# Antibody substitutions against an Alistipes DUF2089 family protein

The target, a DUF2089 family protein from Alistipes sp. (possibly one domain of it): MATKKLPKVCPSCGGVLNVHMMHCTGCETTIEGDYVLPTLMRLSEEDQKFVYDFMMCSGSLKALAQKMGLSYPSVRNRLDELIDELGRLG

The starting antibody Fv: VH: EVQLVESGGGLVQPDGSLRLSCAVSGYTFDDEFAMNWIRQTPGKGLEWVASVYDDGDTDYNPSVKGRITISRDGSKNTFYLQMNSLRAEDTAVYYCAKTGFRYSSDAKIVWGQGTLVTVSS VL: DIQLTQSPSSLSASVGDRVTITCRASKSVEFYGKLFINWYQQKPGRAPKLLIYANNKLESGVPSRFSGSGSGTDFTLTISSLQPEDFATYYCQQDLMKVRTFGQGTKVEIK

Predicted starting complex, target first:
């Protein structure tokens, strides 16, 4: 069975989705409940990649800007916007 | 109100050195910012030269890297452009400019008046 | 690096005319939905003055007759009704890439 992207909003009403069931890939165990997605998982996939790349640069915005070939202010502005978004999701 | 005043320009011989200063008033260094040097010639127009950021990091145009150093004197609100091994192509009006990082109602960039550097054989 | 090519290099216009200046970027200047094109006005003997940032946002204190637009790699500065104080040289600039670059300028002259 192909693994799909995790949906995070309801396709019918646009409401936030929670996780109801999890499946162990090593056995047949299922876990049912009503689980809220962790804050970082609620970011868009683009923003998750930004966070990943930032951490892989050991938190150096200079290194991240150089890796991206972008100006430091443009990358720093995006980080600041992302921090604001995380504060809202919090 | 933020104001920038350049100084230190003048006539210099090829292969000489010159240090430009940018005095900043009406500002503290606790904000997110970049200080930039931008030069202008009739033939080449406007060219970004170098930037220094609020955390002390720097970026340079490859065309000047190795000959030009941007630096900051935080205790005096003064920024410098040290230029070495000067060439005729470095003749220009040099502007300093302060750039804010966030888009807001405040001015995004403030320029000084410029100082002329002439490299003449 | 991103080259910016302005068109036209110069133009003559009368007070009250609508003036349009274009700027073409050699690569995209978009990052996370923002367009990193700025427009400057420069009068002789003066430093450039920021008019438009982020493609279409008007800088504080700039008259509303100035506007910016564009998408992809093609951008325009429009002056809806040219005034005597608008005769100047106009530059586009990108500040997305590490090496910031400017267009070659468009001189707007009185007819």
């Amino acid at each position: 069975m192909a693994t799909k992207k995790l949906p995070k909003v309801c396709p019918s009403c646009g409401g936030v989705l929670n996780v109801h069931m999890m499946h162990c890939t090593g056995c047949e165990t299922t876990i049912e409940g009503d689980y809220v997605l962790p804050t970082l998982m609620r970011l868009s996939e683009e923003d998750q990649k930004f966070v990943y790349d930032f951490m892989m640069c050991s938190g150096s915005l200079k290194a991240l800007a150089q890796k991206m070939g972008l100006s430091y202010p443009s990358v720093r502005n995006r980080l600041d916007e992302l921090i604001d978004e995380l504060g809202r999701l919090g | 109100e933020v104001q920038l005043v350049e100084s230190g320009g003048g006539l210099v011989q090829p292969d000489g050195s010159l240090r430009l200063s940018c005095a900043v008033s009406g500002y503290t260094f606790d904000d997110e910012f970049a200080m930039n040097w931008i030069r202008q010639t009739p033939g080449k127009g406007l060219e970004w030269v170098a930037s220094v950021y609020d955390d002390g990091d720097t970026d340079y145009n490859p065309s000047v890297k190795g000959r030009i150093t941007i630096s900051r004197d935080g205790s005096k609100n003064t920024f410098y452009l040290q230029m070495n091994s000067l060439r005729a192509e470095d003749t220009a009006v040099y502007y300093c400019a302060k750039t804010g990082f966030r888009y807001s109602s405040d001015a995004k960039i403030v320029w000084g008046q410029g100082t002329l550097v002439t490299v003449s054989s | 690096d991103i080259q910016l090519t302005q068109s036209p290099s110069s133009l003559s216009a009368s007070v009250g005319d609508r003036v349009t200046i274009t700027c073409r970027a050699s690569k995209s200047v978009e990052f996370y939905g923002k367009l990193f094109i700025n427009w400057y006005q420069q009068k002789p003997g003066r430093a450039p003055k920021l008019l438009i940032y982020a493609n279409n946002k008007l800088e504080s204190g700039v008259p509303s007759r100035f506007s910016g637009s564009g998408s992809g790699t093609d951008f325009t500065l429009t002056i809806s009704s040219l005034q005597p104080e608008d005769f100047a040289t106009y530059y586009c600039q990108q500040d997305l890439m590490k090496v910031r670059t400017f267009g070659q300028g468009t001189k707007v002259e009185i007819k």

The target site is mostly helical. It offers nonpolar surface at Phe50, Met68, Leu70, Tyr72 and Pro73, positive charge at Lys62, Arg76 and Arg78, and an acidic stretch at Asp80, Glu81 and Asp84.

Binder residues are marked HC (heavy chain) or LC (light chain), and each chain is numbered sequentially. Every structure and outcome here is computed, not measured. Each candidate is made from, and compared with, the best design so far: the parent.

## HC Asp59 to Leu

Problem: HC Asp59 forms a salt bridge with target Lys62. Is leucine expected to increase affinity?

Solution: No; a decrease is expected, and the parent stays. The complex cannot be modelled reliably. Aspartate may matter for its charge or for shaping its own loop.

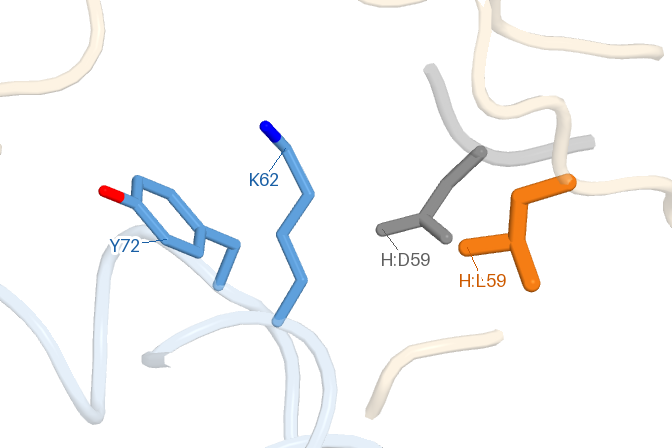
HC Asp59 to Leu, with the old side chain gray, the new one orange, and target Lys62 and Tyr72 blue. Throughout, dashed lines are the polar contacts of just the one model drawn; some don't hold up in repeat predictions, and the text doesn't count them.

## LC Phe31 to Val, LC Tyr32 to Asp

Problem: LC Phe31 rests against target Met68, Leu70 and Arg78. LC Tyr32 touches target Glu46, Phe50 and Arg78 and hydrogen-bonds to the Glu46 backbone. How does the valine and aspartate candidate stack up?

Solution: It is predicted to fall behind the parent, with no dependable placement. Two rings probably cover this broad patch better, though the substitutions cannot be judged separately.

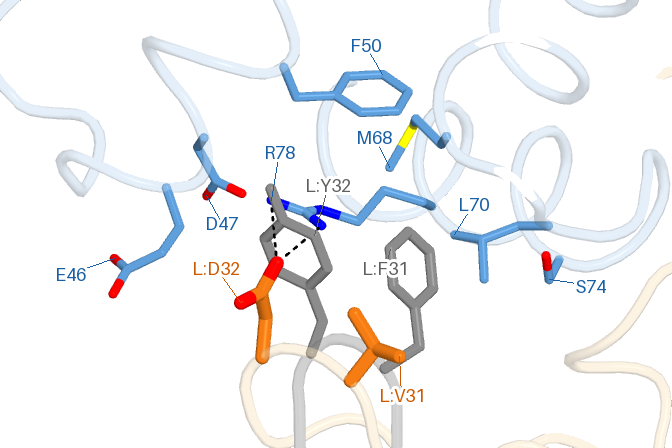
LC Phe31 to Val and LC Tyr32 to Asp, near target Glu46, Phe50, Met68, Leu70 and Arg78.

## HC Phe101 to Asp

Problem: HC Phe101 lies against target Tyr72, Pro73 and Arg76. Does aspartate improve recognition?

Solution: No, predicted recognition worsens, and the binding geometry is uncertain. Aspartate could in principle pair with Arg76, but burying a charge is costly, and the ring's packing is probably worth more.

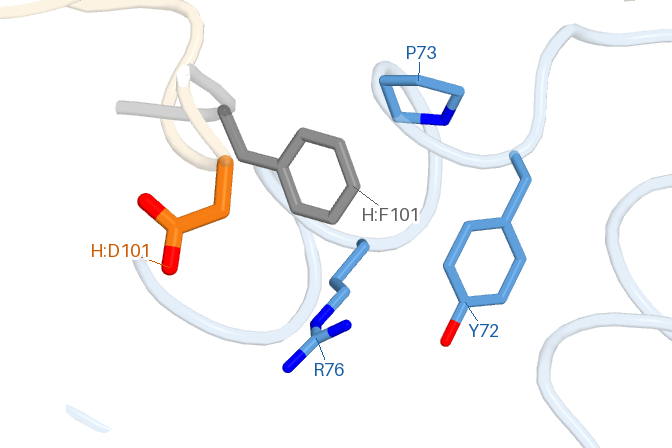
HC Phe101 to Asp, overlaid on the parent's pose beside target Tyr72, Pro73 and Arg76.

## HC Asp55 to Tyr, HC Arg102 to Val

Problem: HC Asp55 hydrogen-bonds to target Tyr72, and HC Arg102 forms salt bridges with target Asp80 and Asp84. True or false: tyrosine and valine here change binding very little.

Solution: False; modelled binding deteriorates. No trustworthy arrangement emerges. Either substitution may give up polar contacts without adequate replacement.

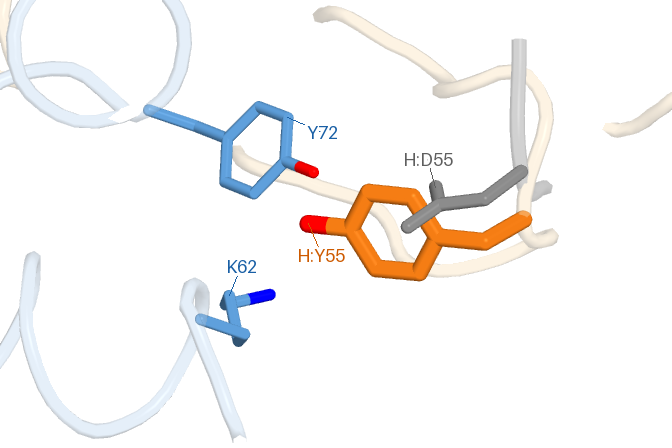
HC Asp55 to Tyr, beside target Lys62 and Tyr72.

## HC Asp59 to Gly

Problem: Is replacing HC Asp59, the partner of target Lys62, with glycine expected to increase affinity?

Solution: No; a decrease is expected, and the new contacts are unresolved. Since leucine also loses, the missing aspartate seems a likelier cause than crowding.

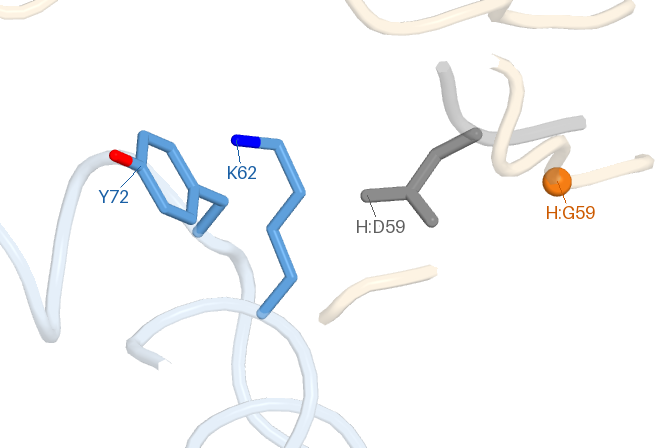
HC Asp59 to Gly, beside target Lys62 and Tyr72.

## HC Tyr53 to Phe, HC Phe101 to His

Problem: Both old rings touch target Tyr72 and Pro73, and HC Phe101 also reaches Arg76. How do phenylalanine and histidine in their places compare with the parent?

Solution: They come out behind in predicted binding, without a reliable pose. The lost hydroxyl or the smaller, more polar histidine ring could be responsible.

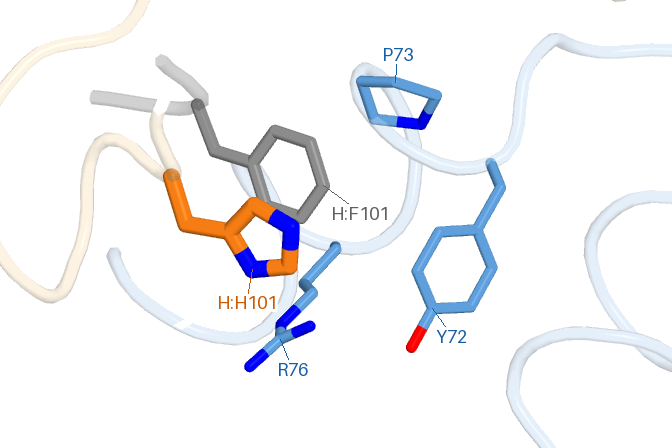
HC Phe101 to His, overlaid on the parent's pose beside target Tyr72, Pro73 and Arg76.

## HC Tyr53 to Phe, HC Asp54 to Ser

Problem: HC Tyr53 contacts target Tyr72 and Pro73, while HC Asp54 forms a salt bridge with target Arg76. Do phenylalanine and serine improve recognition?

Solution: No, computed recognition worsens, and placement is again doubtful. Losing the bridge is a plausible cause, but both candidates with HC Phe53 lose, so it remains a suspect.

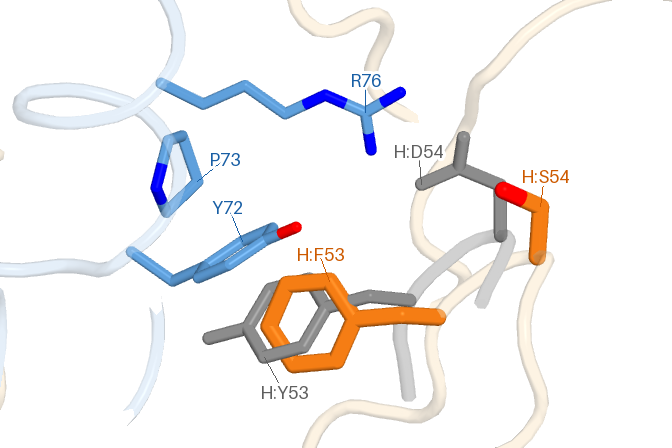
HC Tyr53 to Phe and HC Asp54 to Ser, overlaid on the parent's pose beside target Tyr72, Pro73 and Arg76.

## HC Arg102 to Trp, LC Phe36 to Tyr

Problem: HC Arg102 pairs with target Asp80 and Asp84, and LC Phe36 touches target Ser74. True or false: tryptophan and tyrosine here change binding very little.

Solution: False; predicted binding improves, and both substitutions carry forward. HC Trp102 lies against target Asn77 and hydrogen-bonds to it through backbone. LC Tyr36 keeps the Ser74 contact and adds a hydrogen bond to that residue's backbone. Elsewhere, HC Tyr103 settles against target Asp80 and Glu81, while HC Asp59 loses its salt bridge. The new packing and hydrogen bonds apparently outweigh the lost charge pairs, though neither substitution can claim the credit alone.

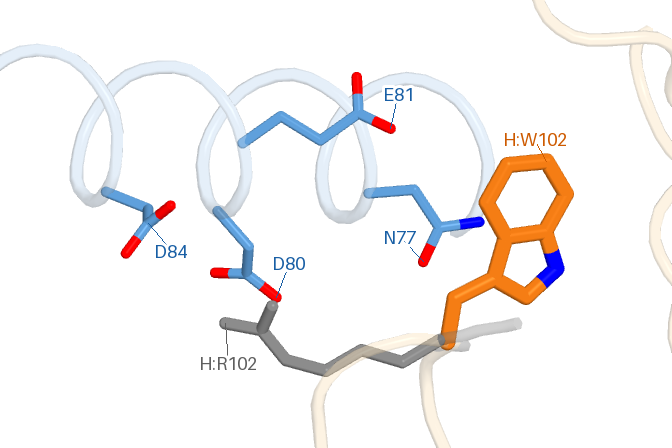
HC Arg102 to Trp, beside target Asn77, Asp80, Glu81 and Asp84.

## HC Thr58 to Arg

Problem: HC Thr58 makes a backbone hydrogen bond to target Lys62. Is arginine expected to increase affinity?

Solution: No; a decrease is expected. HC Arg58 only grazes Lys62, and the hydrogen bond is gone, perhaps because the positive charges repel.

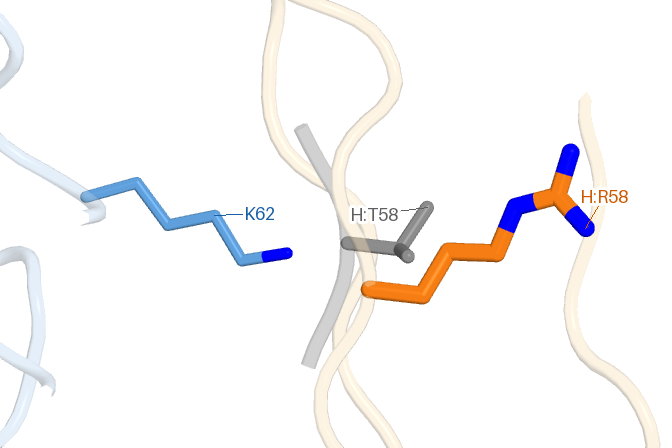
HC Thr58 to Arg, beside target Lys62.

## HC Tyr53 to Ile

Problem: HC Tyr53 sits against target Tyr72 and Pro73. How does isoleucine stack up?

Solution: Roughly level in predicted binding, so the parent stays. HC Ile53 touches target Lys62 and Tyr72, suggesting that this position does not need a ring.

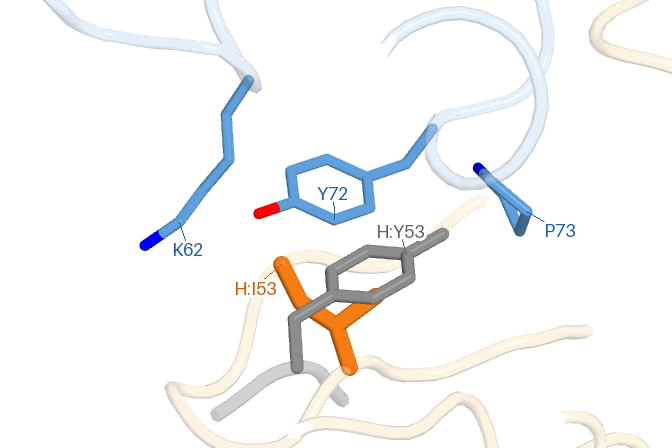
HC Tyr53 to Ile, beside target Lys62, Tyr72 and Pro73.

## HC Tyr53 to Met, LC Tyr32 to Trp

Problem: HC Tyr53 touches target Tyr72 and Pro73, and LC Tyr32 starts out against target Glu46, Phe50 and Arg78. Do methionine and tryptophan improve recognition?

Solution: No, predicted recognition worsens sharply, leaving no credible pose. Tryptophan may be too bulky here, but methionine could also contribute.

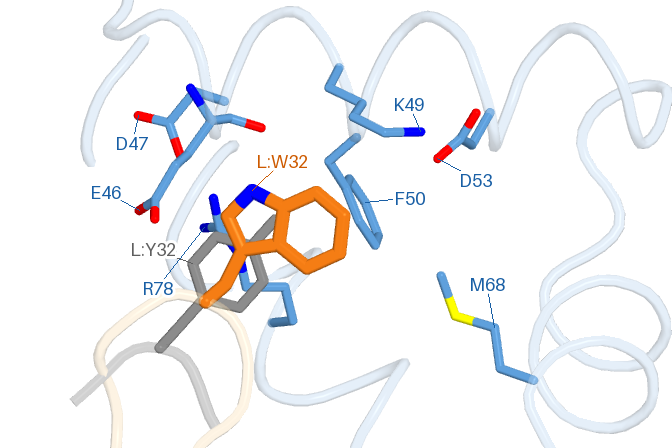
LC Tyr32 to Trp, near target Glu46, Lys49, Phe50, Asp53 and Arg78.

## HC Asp59 to Val

Problem: HC Asp59 now only brushes target Lys62 and Tyr72. True or false: valine changes binding very little.

Solution: False; computed binding deteriorates greatly, and the complex becomes uncertain. Such faint contacts do not explain the loss. With leucine and glycine also losing, aspartate may support the loop or the local charge balance.

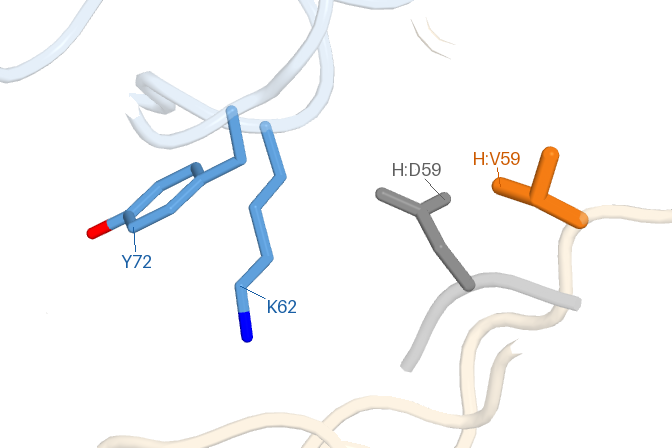
HC Asp59 to Val, beside target Lys62 and Tyr72.

## LC Lys57 to Arg

Problem: LC Lys57 has no consistent contact with the target. Is arginine expected to increase affinity?

Solution: Yes, an increase is expected, and this candidate becomes the parent. LC Arg57 also lacks a lasting contact here, so the contacts leave the gain unexplained.

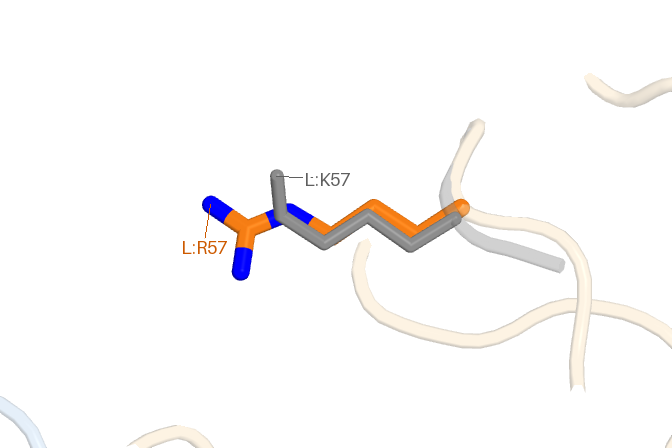
LC Lys57 to Arg, with no target residue close enough to draw.

## HC Tyr53 to Leu

Problem: HC Tyr53 still meets target Tyr72 and Pro73. How does leucine compare with the parent?

Solution: It is ahead in predicted binding and carries forward. HC Leu53 rests on Tyr72 alone. Since the equally large isoleucine only draws level with an earlier parent, shape probably matters beyond nonpolar character.

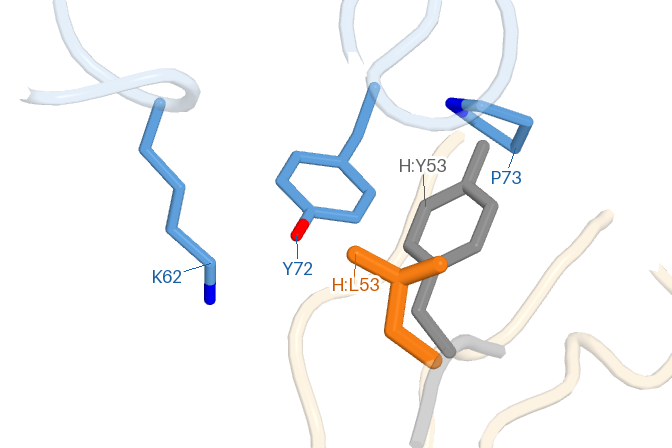
HC Tyr53 to Leu, with the old binder overlaid on the new pose beside target Lys62, Tyr72 and Pro73.

## HC Phe101 to Gln, LC Tyr36 to Ile

Problem: HC Phe101 now covers target Pro73, Arg76 and Asn77, while LC Tyr36 touches and hydrogen-bonds to target Ser74. Do glutamine and isoleucine improve recognition?

Solution: No, modelled recognition is far worse. HC Gln101 scarcely reaches target Arg76, Asn77 and Asp80, and LC Ile36 only skims Ser74. LC Asp95 gains a backbone hydrogen bond to Ser74, but HC Trp102 loses its packing against target Glu81, and HC Tyr103 loses hydrogen bonds to Glu81 and Asp84. One or both old rings may brace these neighbors against the helix.

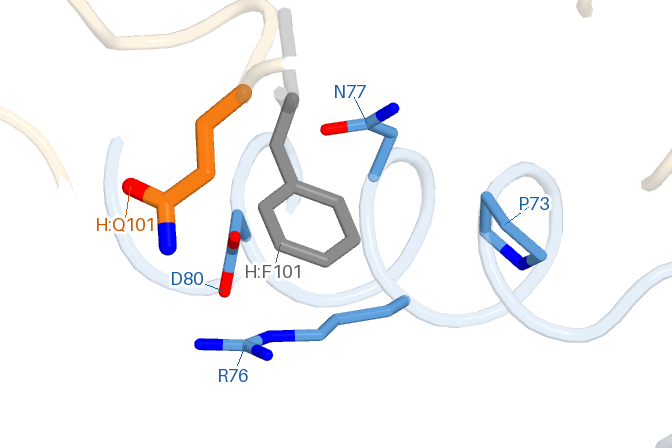
HC Phe101 to Gln, beside target Pro73, Arg76, Asn77 and Asp80.

## HC Leu53 to Ala, LC Lys98 to Met

Problem: HC Leu53 touches target Tyr72, and LC Lys98 shares a backbone-to-backbone hydrogen bond with target Gly69. True or false: alanine and methionine change binding very little.

Solution: False; predicted binding deteriorates greatly, although both contacts survive. HC Asp57 and HC Phe101 gain packing against target Lys62 and Tyr72, respectively. However, HC Asp55 loses a salt bridge with Lys62, HC Phe101 leaves Asn77, and HC Trp102 leaves Glu81. The smaller alanine may let the heavy chain shift, or the lost lysine charge may matter.

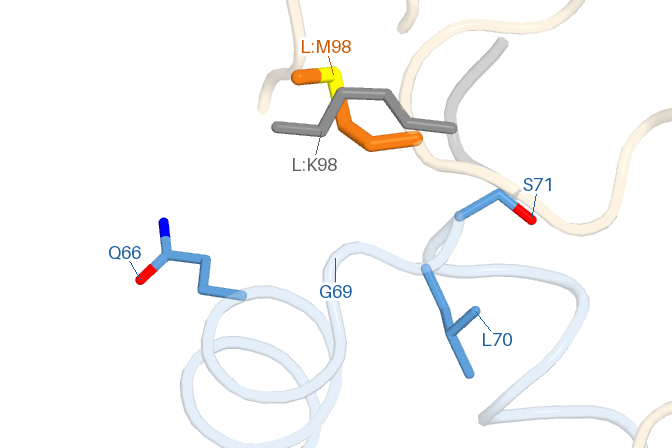
LC Lys98 to Met, beside target Gln66, Gly69, Leu70 and Ser71.

## What this target wants

The best design combines HC Tyr53 to Leu, HC Arg102 to Trp, LC Phe36 to Tyr and LC Lys57 to Arg. It is predicted to bind far better than the start, with a confidently modelled interface.

Its sequence: VH: EVQLVESGGGLVQPDGSLRLSCAVSGYTFDDEFAMNWIRQTPGKGLEWVASVLDDGDTDYNPSVKGRITISRDGSKNTFYLQMNSLRAEDTAVYYCAKTGFWYSSDAKIVWGQGTLVTVSS VL: DIQLTQSPSSLSASVGDRVTITCRASKSVEFYGKLYINWYQQKPGRAPKLLIYANNRLESGVPSRFSGSGSGTDFTLTISSLQPEDFATYYCQQDLMKVRTFGQGTKVEIK

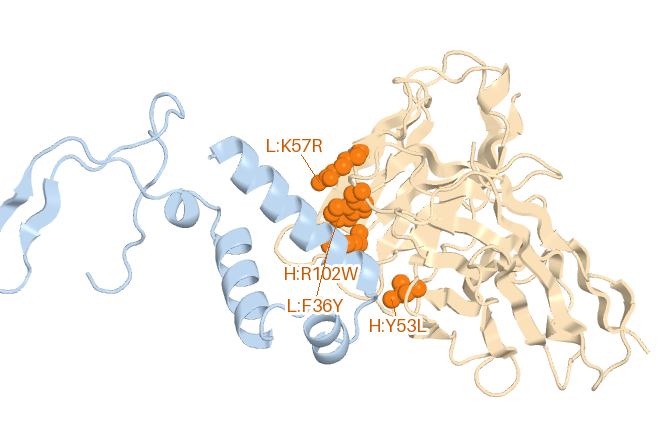
The final complex, with the target pale blue, the binder pale orange and the substituted side chains as orange spheres.

The predictions favor aromatic side chains along the target helix from Pro73 to Asp84: HC Phe101, HC Trp102, HC Tyr103 and LC Tyr36, with both tyrosines also hydrogen-bonding. LC Phe31 and LC Tyr32 cover the patch around target Phe50 and Arg78, and the aliphatic HC Leu53 suits target Tyr72. Backbone hydrogen bonds from LC Asp95, LC Leu96 and LC Lys98 hold the target loop from Gly69 to Ser71.

Complementary charges surround these contacts. HC Glu32 pairs with target Arg76, and HC Asp55 and HC Asp57 with target Lys62. In the final model, LC Arg57 joins LC Lys34 in pairing with target Glu81.

The predictions argue against a positive charge at HC position 58, polar replacements for HC Phe101, and replacing HC Asp59, however idle it looks. Evidence from paired substitutions also cautions, less firmly, against resizing the rings at LC positions 31 and 32 or trimming HC Leu53 to alanine.